The target is the phosphocarrier protein HPr from Lentisphaerota.

Target sequence: MFEKKIQIQNKAGIHCRPSSMIMGTVETFPGHEFLLESSRGTSNLKSILDLLALGLQFKDTATLRVTGPEEQAAGEKIAELFEHEYDFH

Starting antibody Fv, with heavy and light chains each numbered sequentially: VH: QVQLQQSGAELAKPGASVNLSCKASGYTFTKALTHWVKQRPGQGLEWIGYILPVPVVISYNQQFKDKATLTADKSSSTAYMQLSRLTYEDSSVYYCARVMLIGNVFTFALDVWGTGTTVTVSS VL: DVLMTQIPLSLPVSLGDQASISCRSSQNLDFLNGPTFLEWYLQKPGQSPKLLIYKASNRFSGVPDRFSGSGSGTDFTLKISRVEAEDLGVYYCFQNLQDPSTFGSGTKLEIK

Predicted starting complex, target first:
Amino acid sequence: MFEKKIQIQNKAGIHCRPSSMIMGTVETFPGHEFLLESSRGTSNLKSILDLLALGLQFKDTATLRVTGPEEQAAGEKIAELFEHEYDFH
Amino acid sequence: QVQLQQSGAELAKPGASVNLSCKASGYTFTKALTHWVKQRPGQGLEWIGYILPVPVVISYNQQFKDKATLTADKSSSTAYMQLSRLTYEDSSVYYCARVMLIGNVFTFALDVWGTGTTVTVSS
Amino acid sequence: DVLMTQIPLSLPVSLGDQASISCRSSQNLDFLNGPTFLEWYLQKPGQSPKLLIYKASNRFSGVPDRFSGSGSGTDFTLKISRVEAEDLGVYYCFQNLQDPSTFGSGTKLEIK
């Protein structure tokens, strides 16, 4: 099982566009189970609406867990997307 | 059948407000963004903004922030755009269009468009 | 705002010709090493726009295979291998990476 603590670095948080990019990348890793646990709630990354409903904000922390045949690669990729700065200036 | 049905033509005076509607059918309205796009007669397209009904998320083109107000009524599957303080520059066709967030997340594009509502601002 | 520049503004063709439309963005539209948020729309006379291509190169469902999109970064091309009468209208590129999302000025495909 892959496990990594992440911190949201996007100043506007994980709004529609970051969520779409994350969910689109999750779909490229079939046969994996994802779990994101935060103080705002939990998502299994199966529903973009559930991810948006968490309302993850700048500096929020969460624990990402991934289980599957390529869990290391999938986990590192998804963690990178959660920590990406989508809206900078 | 997936459709966006837009309200009929509006004739308004300068300084007035109009409320345009966009009724969704054939898909789950709360699982999609509804975008709004302006087209002046014989001209190109301008993006106004979008609304997601649940959770409520709204984004505006800064150009339209003081002109347009986006709302949605999930019980009637209808998105609304109010245009306020109308001027002659607001005379245009206004389109709604959807971005589906479930099943088509990789697309993330305006895959279904309404038929447009013509707004004419005249004395 | 991301400026989208289309060339040409008008493209006269004969039916059966190959057509090529260029779109250039003022900013890179690639997301990391992932998808490119560039779309193509066709607005036929008197109609609403319709989606042709998303993520630079993917044909939307029901779009004929004579349409192809290509490019990455800031330079994009839409090609029509054999223009048919139903292909006439105005083509718009659209960036959907940064708010505000922005359209190109349009390219009118018309008969010579």
């Amino acid at each position: 099982m892959f496990e990594k603590k992440i911190q949201i670095q996007n100043k506007a948080g994980i709004h529609c566009r970051p969520s779409s990019m994350i969910m689109g990348t999750v779909e490229t890793f079939p046969g994996h189970e994802f779990l994101l646990e935060s103080s705002r709630g939990t998502s299994n990354l199966k529903s973009i609406l559930d991810l948006l409903a968490l309302g993850l904000q700048f500096k929020d922390t969460a624990t990402l867990r991934v289980t599957g045949p390529e869990e290391q690669a999938a986990g590192e990729k998804i963690a990178e997307l959660f920590e990406h700065e989508y809206d900078f200036h | 059948q997936v459709q966006l049905q837009q309200s009929g033509a509006e004739l308004a005076k300068p300084g007035a407000s109009v409320n345009l509607s966009c009724k969704a059918s054939g898909y789950t309205f709360t699982k999609a963004l509804t975008h709004w796009v302006k087209q002046r007669p014989g001209q190109g397209l301008e993006w106004i903004g979008y609304i997601l009904p649940v959770p409520v998320v709204i984004s505006y083109n800064q150009q339209f922030k003081d002109k347009a107000t986006l709302t949605a009524d999930k019980s009637s599957s209808t998105a609304y755009m109010q245009l306020s303080r109308l001027t002659y520059e607001d005379s245009s066709v206004y389109y709604c269009a959807r971005v589906m967030l479930i099943g088509n997340v990789f697309t993330f594009a305006l895959d279904v468009w309404g038929t447009g509502t013509t707004v004419t601002v005249s004395s | 705002d991301v400026l989208m520049t289309q060339i040409p503004l008008s493209l006269p063709v004969s039916l059966g010709d190959q057509a090529s439309i260029s779109c250039r963005s003022s900013q890179n539209l690639d997301f990391l090493n992932g998808p490119t948020f560039l779309e193509w729309y066709l607005q036929k006379p008197g109609q609403s726009p319709k989606l042709l291509i998303y993520k630079a190169s993917n044909r939307f469902s029901g779009v004929p295979d004579r349409f192809s999109g290509s490019g990455s970064g800031t330079d994009f091309t839409l090609k029509i291998s054999r223009v048919e009468a139903e292909d006439l209208g105005v083509y718009y590129c659209f960036q959907n990476l940064q708010d505000p999302s922005t359209f190109g000025s349009g390219t009118k495909l018309e008969i010579k």

All structures here are computed, and every change in binding reflects how a prediction model scores the interface, with nothing measured.

## Heavy F106K

We begin in CDR-H3 with heavy F106K, replacing a phenylalanine that only grazes the target's Glu27. Predicted affinity is much lower, so we keep the starting design.

The model cannot place this variant with confidence. Lysine might seem a natural partner for glutamate, but the ring may be shaping the loop in a way that its faint contact does not reveal.

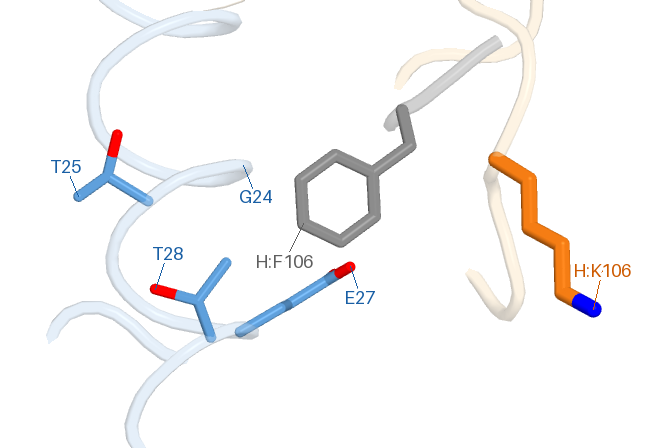
Heavy F106K laid onto the earlier pose, with the old side chain gray, the new one orange, and target Gly24, Thr25, Glu27 and Thr28 blue. These views use one predicted model apiece and draw its polar contacts as dashes; the text goes by what most predictions agree on, which may be fewer bonds.

## Light N96W

In CDR-L3, light Asn96 hydrogen-bonds to the target's Arg17, through its backbone as well as its side chain. The swap is N96W. This variant comes out far ahead in the prediction and becomes the best design so far.

The tryptophan itself hardly touches Arg17. Elsewhere, heavy Asn104 gains contact with target Met23 and a hydrogen bond to the Lys46 backbone, and heavy Val57 meets target Leu52, while heavy Lys31 and Leu52 leave target Leu49. The benefit may come from this resettling of the heavy chain.

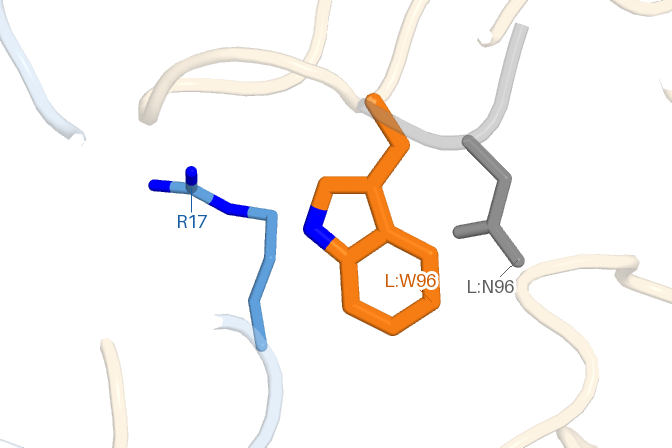
Light N96W beside target Arg17.

## Light F31D

Light Phe31, in CDR-L1, rests against target Met21, Leu81 and Tyr86. With F31D, predicted affinity is essentially unchanged, and we do not keep the swap.

The aspartate forms a salt bridge with target Arg17 and a hydrogen bond to His84, while light Phe37 loses target Met21. Polar contacts seem to roughly repay the lost hydrophobic ones.

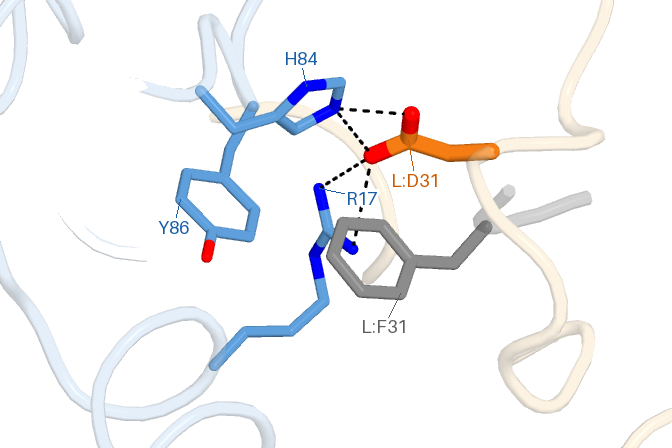
Light F31D near target Arg17, His84 and Tyr86, with the old binder laid onto the new pose.

## Heavy M100L and light W96N

Heavy M100L changes a CDR-H3 residue with no lasting target contact, and light W96N takes away the tryptophan that skims target Arg17. The pair is superior by the score, and we carry both forward.

Light Asn96 recovers its hydrogen bonds to Arg17, while heavy Leu100 stays off the target. This design differs from the start only by M100L, so the leucine accounts for the gain over the start, perhaps by steadying the loop. Whether asparagine beats tryptophan alongside it is untested.

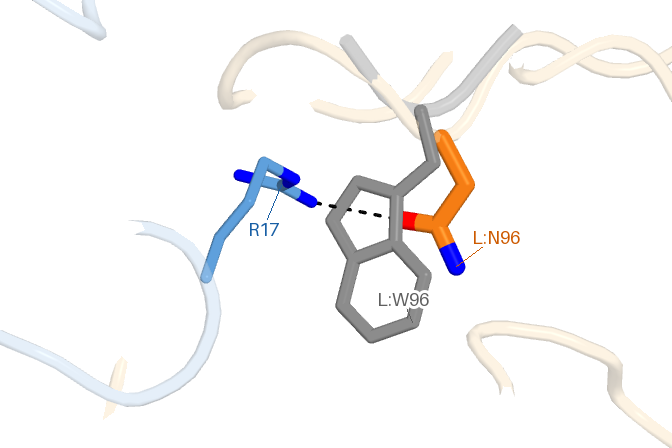
Light W96N beside target Arg17.

## Light G34L

Now light G34L adds a side chain at a CDR-L1 position that has no consistent contact with the target. The variant falls far behind in the prediction and is set aside.

The leucine does reach target Met21 and Leu81. However, light Phe31 trades Leu81 for His84, light Asp99 loses a backbone hydrogen bond to target Asp87, and heavy Val57 leaves target Leu52. With these neighbors, the added bulk seems to disturb more than it contributes.

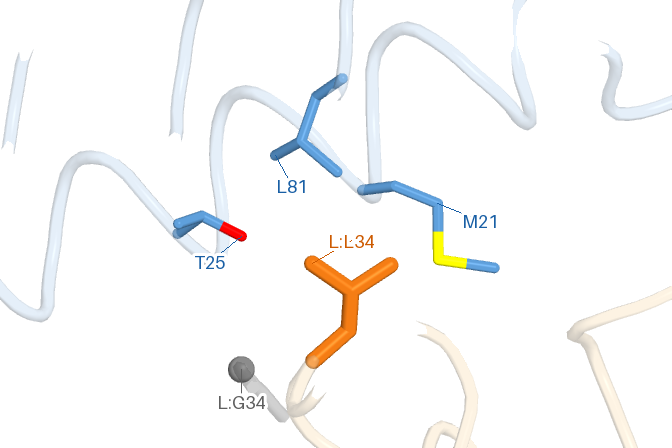
Light G34L near target Met21, Thr25 and Leu81, with the old binder laid onto the new pose.

## Light S101Y

Light Ser101 sits in CDR-L3, just brushing target Arg17, and the swap is S101Y. Predicted affinity is far lower, leaving the best design so far in place.

No reliable pose emerges. A plausible explanation is that a large ring crowds the site where the loop holds the arginine.

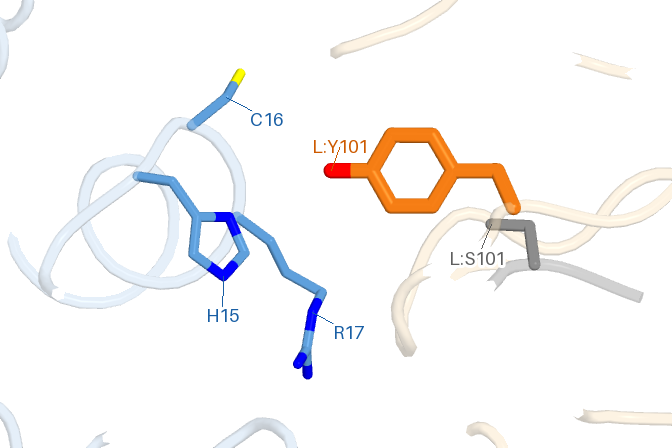
Light S101Y with target His15, Cys16 and Arg17.

## Light L32D

Back in CDR-L1, L32D puts a charge in place of light Leu32, which lightly touches target Leu81 and His84. By the score this variant is greatly inferior, and we drop it.

The aspartate finds no steady partner and the pose moves. Heavy Lys31 and Leu52 regain target Leu49, but heavy Pro55 loses it, and heavy Asn104 loses target Met23. Even a marginal contact from leucine may help position the antibody.

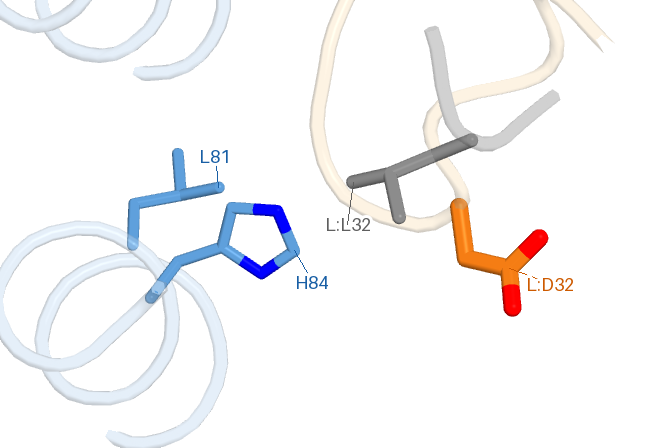
Light L32D near target Leu81 and His84.

## Light D99L

Light Asp99, in CDR-L3, forms a salt bridge with target Arg17. It also makes a backbone hydrogen bond to target Asp87, whose like charge lies close by. The swap D99L comes out a long way behind in the prediction, so the aspartate stays.

The model no longer settles on a pose. The salt bridge is probably worth much more than any relief from repulsion.

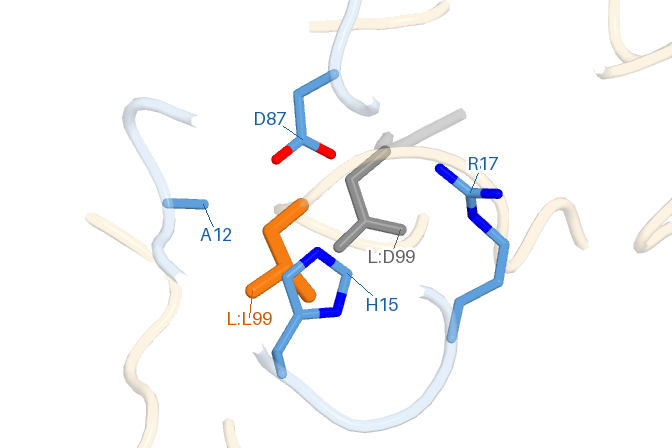
Light D99L among target Ala12, His15, Arg17 and Asp87.

## Heavy V99I, light G34L and light F37Y

Here heavy V99I in CDR-H3 joins light G34L and F37Y in CDR-L1. Of the old residues, only light Phe37 has a steady contact, with target Met21. Predicted affinity is higher, and all three swaps enter the best design so far.

Light Leu34 takes over Met21 from light Phe31 and Phe37, and neither light Tyr37 nor heavy Ile99 holds the target. Light Gln27, Leu32 and Gln98 gain contacts with target Phe88, His84 and the Tyr86 backbone respectively, although heavy Val57 loses its grip. G34L fared badly alone, so its companions may help accommodate it, but we cannot divide the credit.

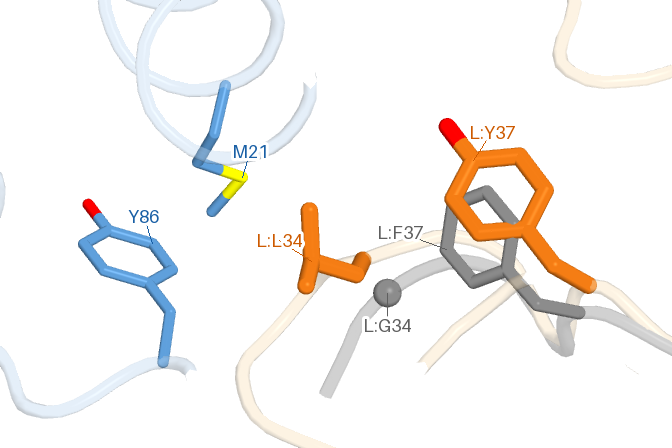
Light G34L and F37Y with target Met21 and Tyr86, the old binder laid onto the new pose.

## Heavy P55L and V105D

Heavy Pro55, in CDR-H2, lies against target Leu49, Leu52 and Ala53, while heavy Val105, in CDR-H3, grazes target Ser20 and Gly24. Together, P55L and V105D are far inferior by the score, and neither is kept.

Heavy Leu55 misses Leu49, and heavy Asp105 has no partner. The pose shifts, costing heavy Asn104 its contacts with target Met23, Lys46 and Ser47 despite some gains elsewhere. Either the loss of proline's rigidity or the unpaired charge could be responsible.

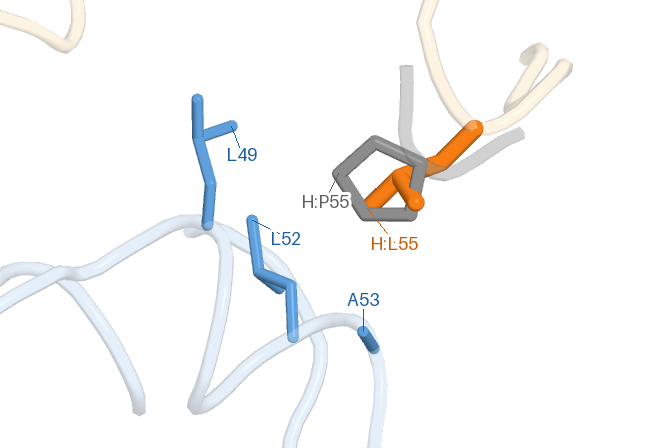
Heavy P55L beside target Leu49, Leu52 and Ala53.

## Heavy L101W, light L34M and light D99Y

These swaps are heavy L101W, where leucine meets target Ile48 and Leu49; light L34M, where it meets target Met21; and light D99Y, at the salt bridge to target Arg17. The variant has much lower predicted affinity and is discarded.

There is no trustworthy pose to inspect. Losing light Asp99 may be enough, as it was with D99L, so we learn little about the other two swaps.

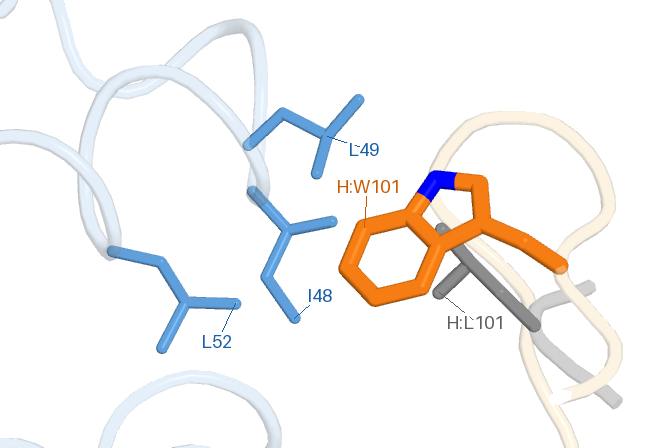
Heavy L101W with target Ile48, Leu49 and Leu52.

## Heavy P55N and F108Q

Heavy P55N makes the contact with target Leu49, Leu52 and Ala53 polar. Heavy F108Q does the same in CDR-H3, where the ring covers target Cys16, Arg17 and Ser20. In the prediction the pair lands far behind, and the best design so far stands.

Heavy Asn55 keeps only Ala53, hydrogen-bonding to its backbone, and heavy Gln108 loses touch with the target. The pose changes and heavy Asn104 sheds several contacts. One new hydrogen bond probably cannot replace two nonpolar patches.

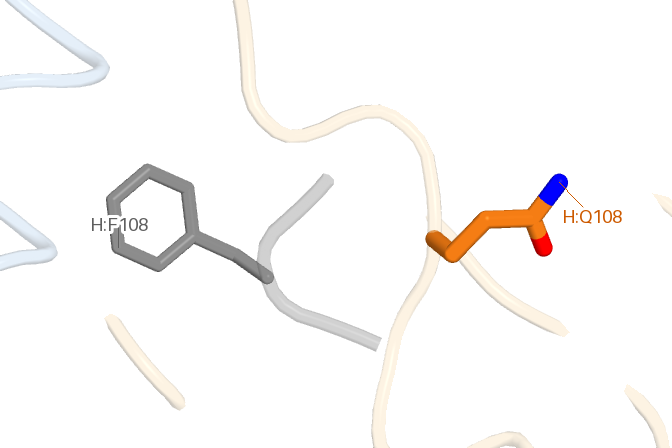
Heavy F108Q, with the old binder laid onto the new pose and no target residue close enough to draw.

## Heavy F108L and light L32V

Both swaps stay hydrophobic but shrink. Heavy F108L replaces the ring on target Cys16, Arg17 and Ser20, and light L32V shortens the residue now on target His84 and Tyr86. The result is greatly inferior by the score, and we keep neither.

Heavy Leu108 only skims Arg17, light Val32 has no steady contact, and light Gln27 and Gln98 lose target Phe88. Reach seems to matter as well as hydrophobicity, though the two effects are not separated.

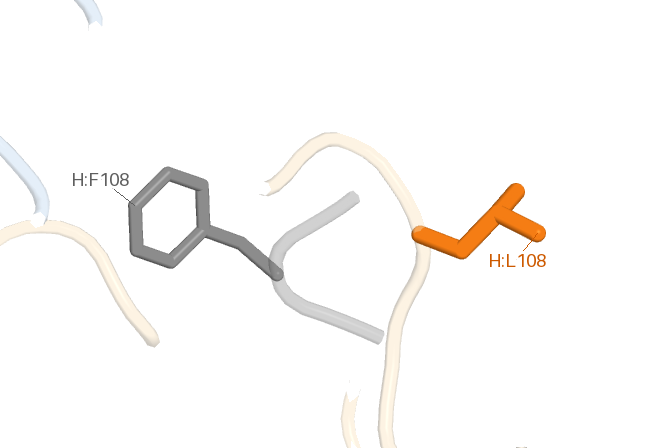
Heavy F108L, with the old binder laid onto the new pose and no target residue near enough to show.

## Light F31D alongside Leu34 and Tyr37

Light F31D returns, with the phenylalanine now resting on target Tyr86 and Phe88. The variant comes out ahead in the prediction and becomes the best design so far.

Light Asp31 hydrogen-bonds to target His84, light Asn33 replaces light Leu32 against that histidine, and light Leu34 extends to Tyr86. Earlier this swap made little difference. With Leu34 now covering target Met21, the ring is perhaps easier to give up.

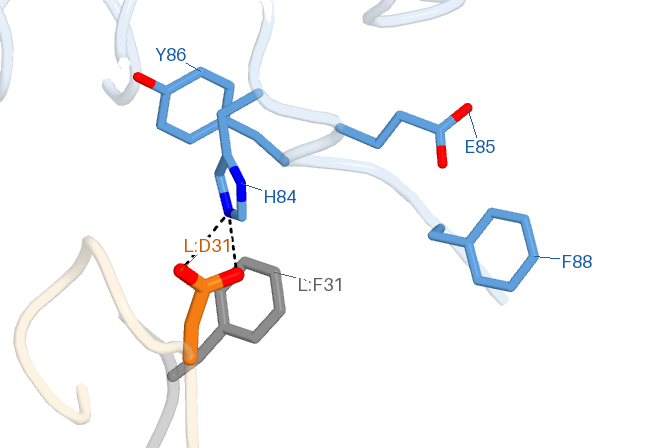
Light F31D with target His84, Glu85, Tyr86 and Phe88.

## Heavy V57R, heavy F108L and light D31G

Heavy V57R changes a CDR-H2 residue in faint contact with target Leu52. Heavy F108L removes the ring from target Cys16, Arg17 and Ser20, and light D31G removes the side chain bonded to target His84. Predicted affinity is far lower, and the swaps are rejected.

Heavy Arg57 bonds to the backbone of target Leu52, but heavy Leu108 and light Gly31 hold nothing steadily, and heavy Asn104 loses a hydrogen bond to target Glu27. The losses likely outweigh the one new bond.

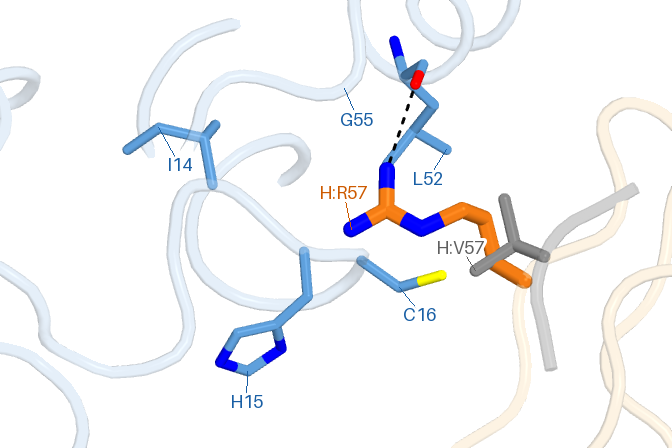
Heavy V57R among target Ile14, His15, Cys16, Leu52 and Gly55.

## What the target wants

The overall best design carries heavy V99I and M100L with light F31D, G34L and F37Y. Its modelled interface is confident, and its predicted affinity is far higher than that of the start.

Its sequence: VH: QVQLQQSGAELAKPGASVNLSCKASGYTFTKALTHWVKQRPGQGLEWIGYILPVPVVISYNQQFKDKATLTADKSSSTAYMQLSRLTYEDSSVYYCARILLIGNVFTFALDVWGTGTTVTVSS VL: DVLMTQIPLSLPVSLGDQASISCRSSQNLDDLNLPTYLEWYLQKPGQSPKLLIYKASNRFSGVPDRFSGSGSGTDFTLKISRVEAEDLGVYYCFQNLQDPSTFGSGTKLEIK

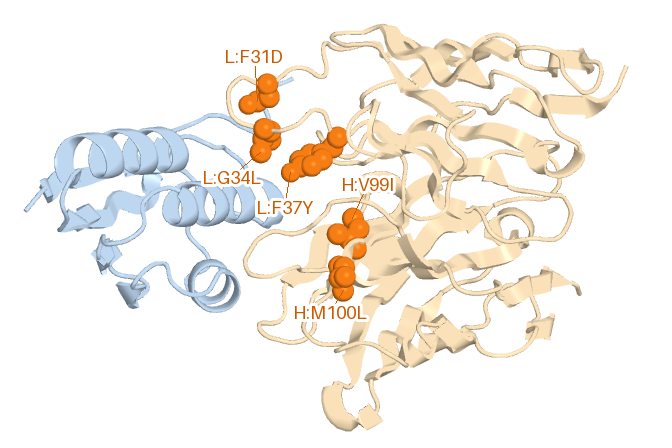
The whole complex, with the target pale blue, the binder pale orange, and side chains that differ from the start as orange spheres.

The predictions favor a binder built around target Arg17, with a salt bridge from light Asp99, hydrogen bonds from light Asn96 and the Leu97 backbone, and a small residue at light 101. They favor aromatic rings at heavy 106 and 108, both reaching target Cys16, though position 108 was only changed alongside other swaps.

The target's hydrophobic patch of Ile48, Leu49, Leu52 and Ala53 is met by nonpolar heavy Leu52, Pro55, Leu101 and Phe106, with heavy Asn104 hydrogen-bonding at its edge. On the light chain, the predictions favor Asp31 facing target His84 and Leu34 over target Met21, but only in the company of the other retained swaps. Heavy Leu100 appears to help without touching the target.

What they disfavor is losing the Arg17 salt bridge, adding bulk at light 101, putting a charge at heavy 106 or light 32, and combinations that shrink heavy Phe108 or replace heavy Pro55.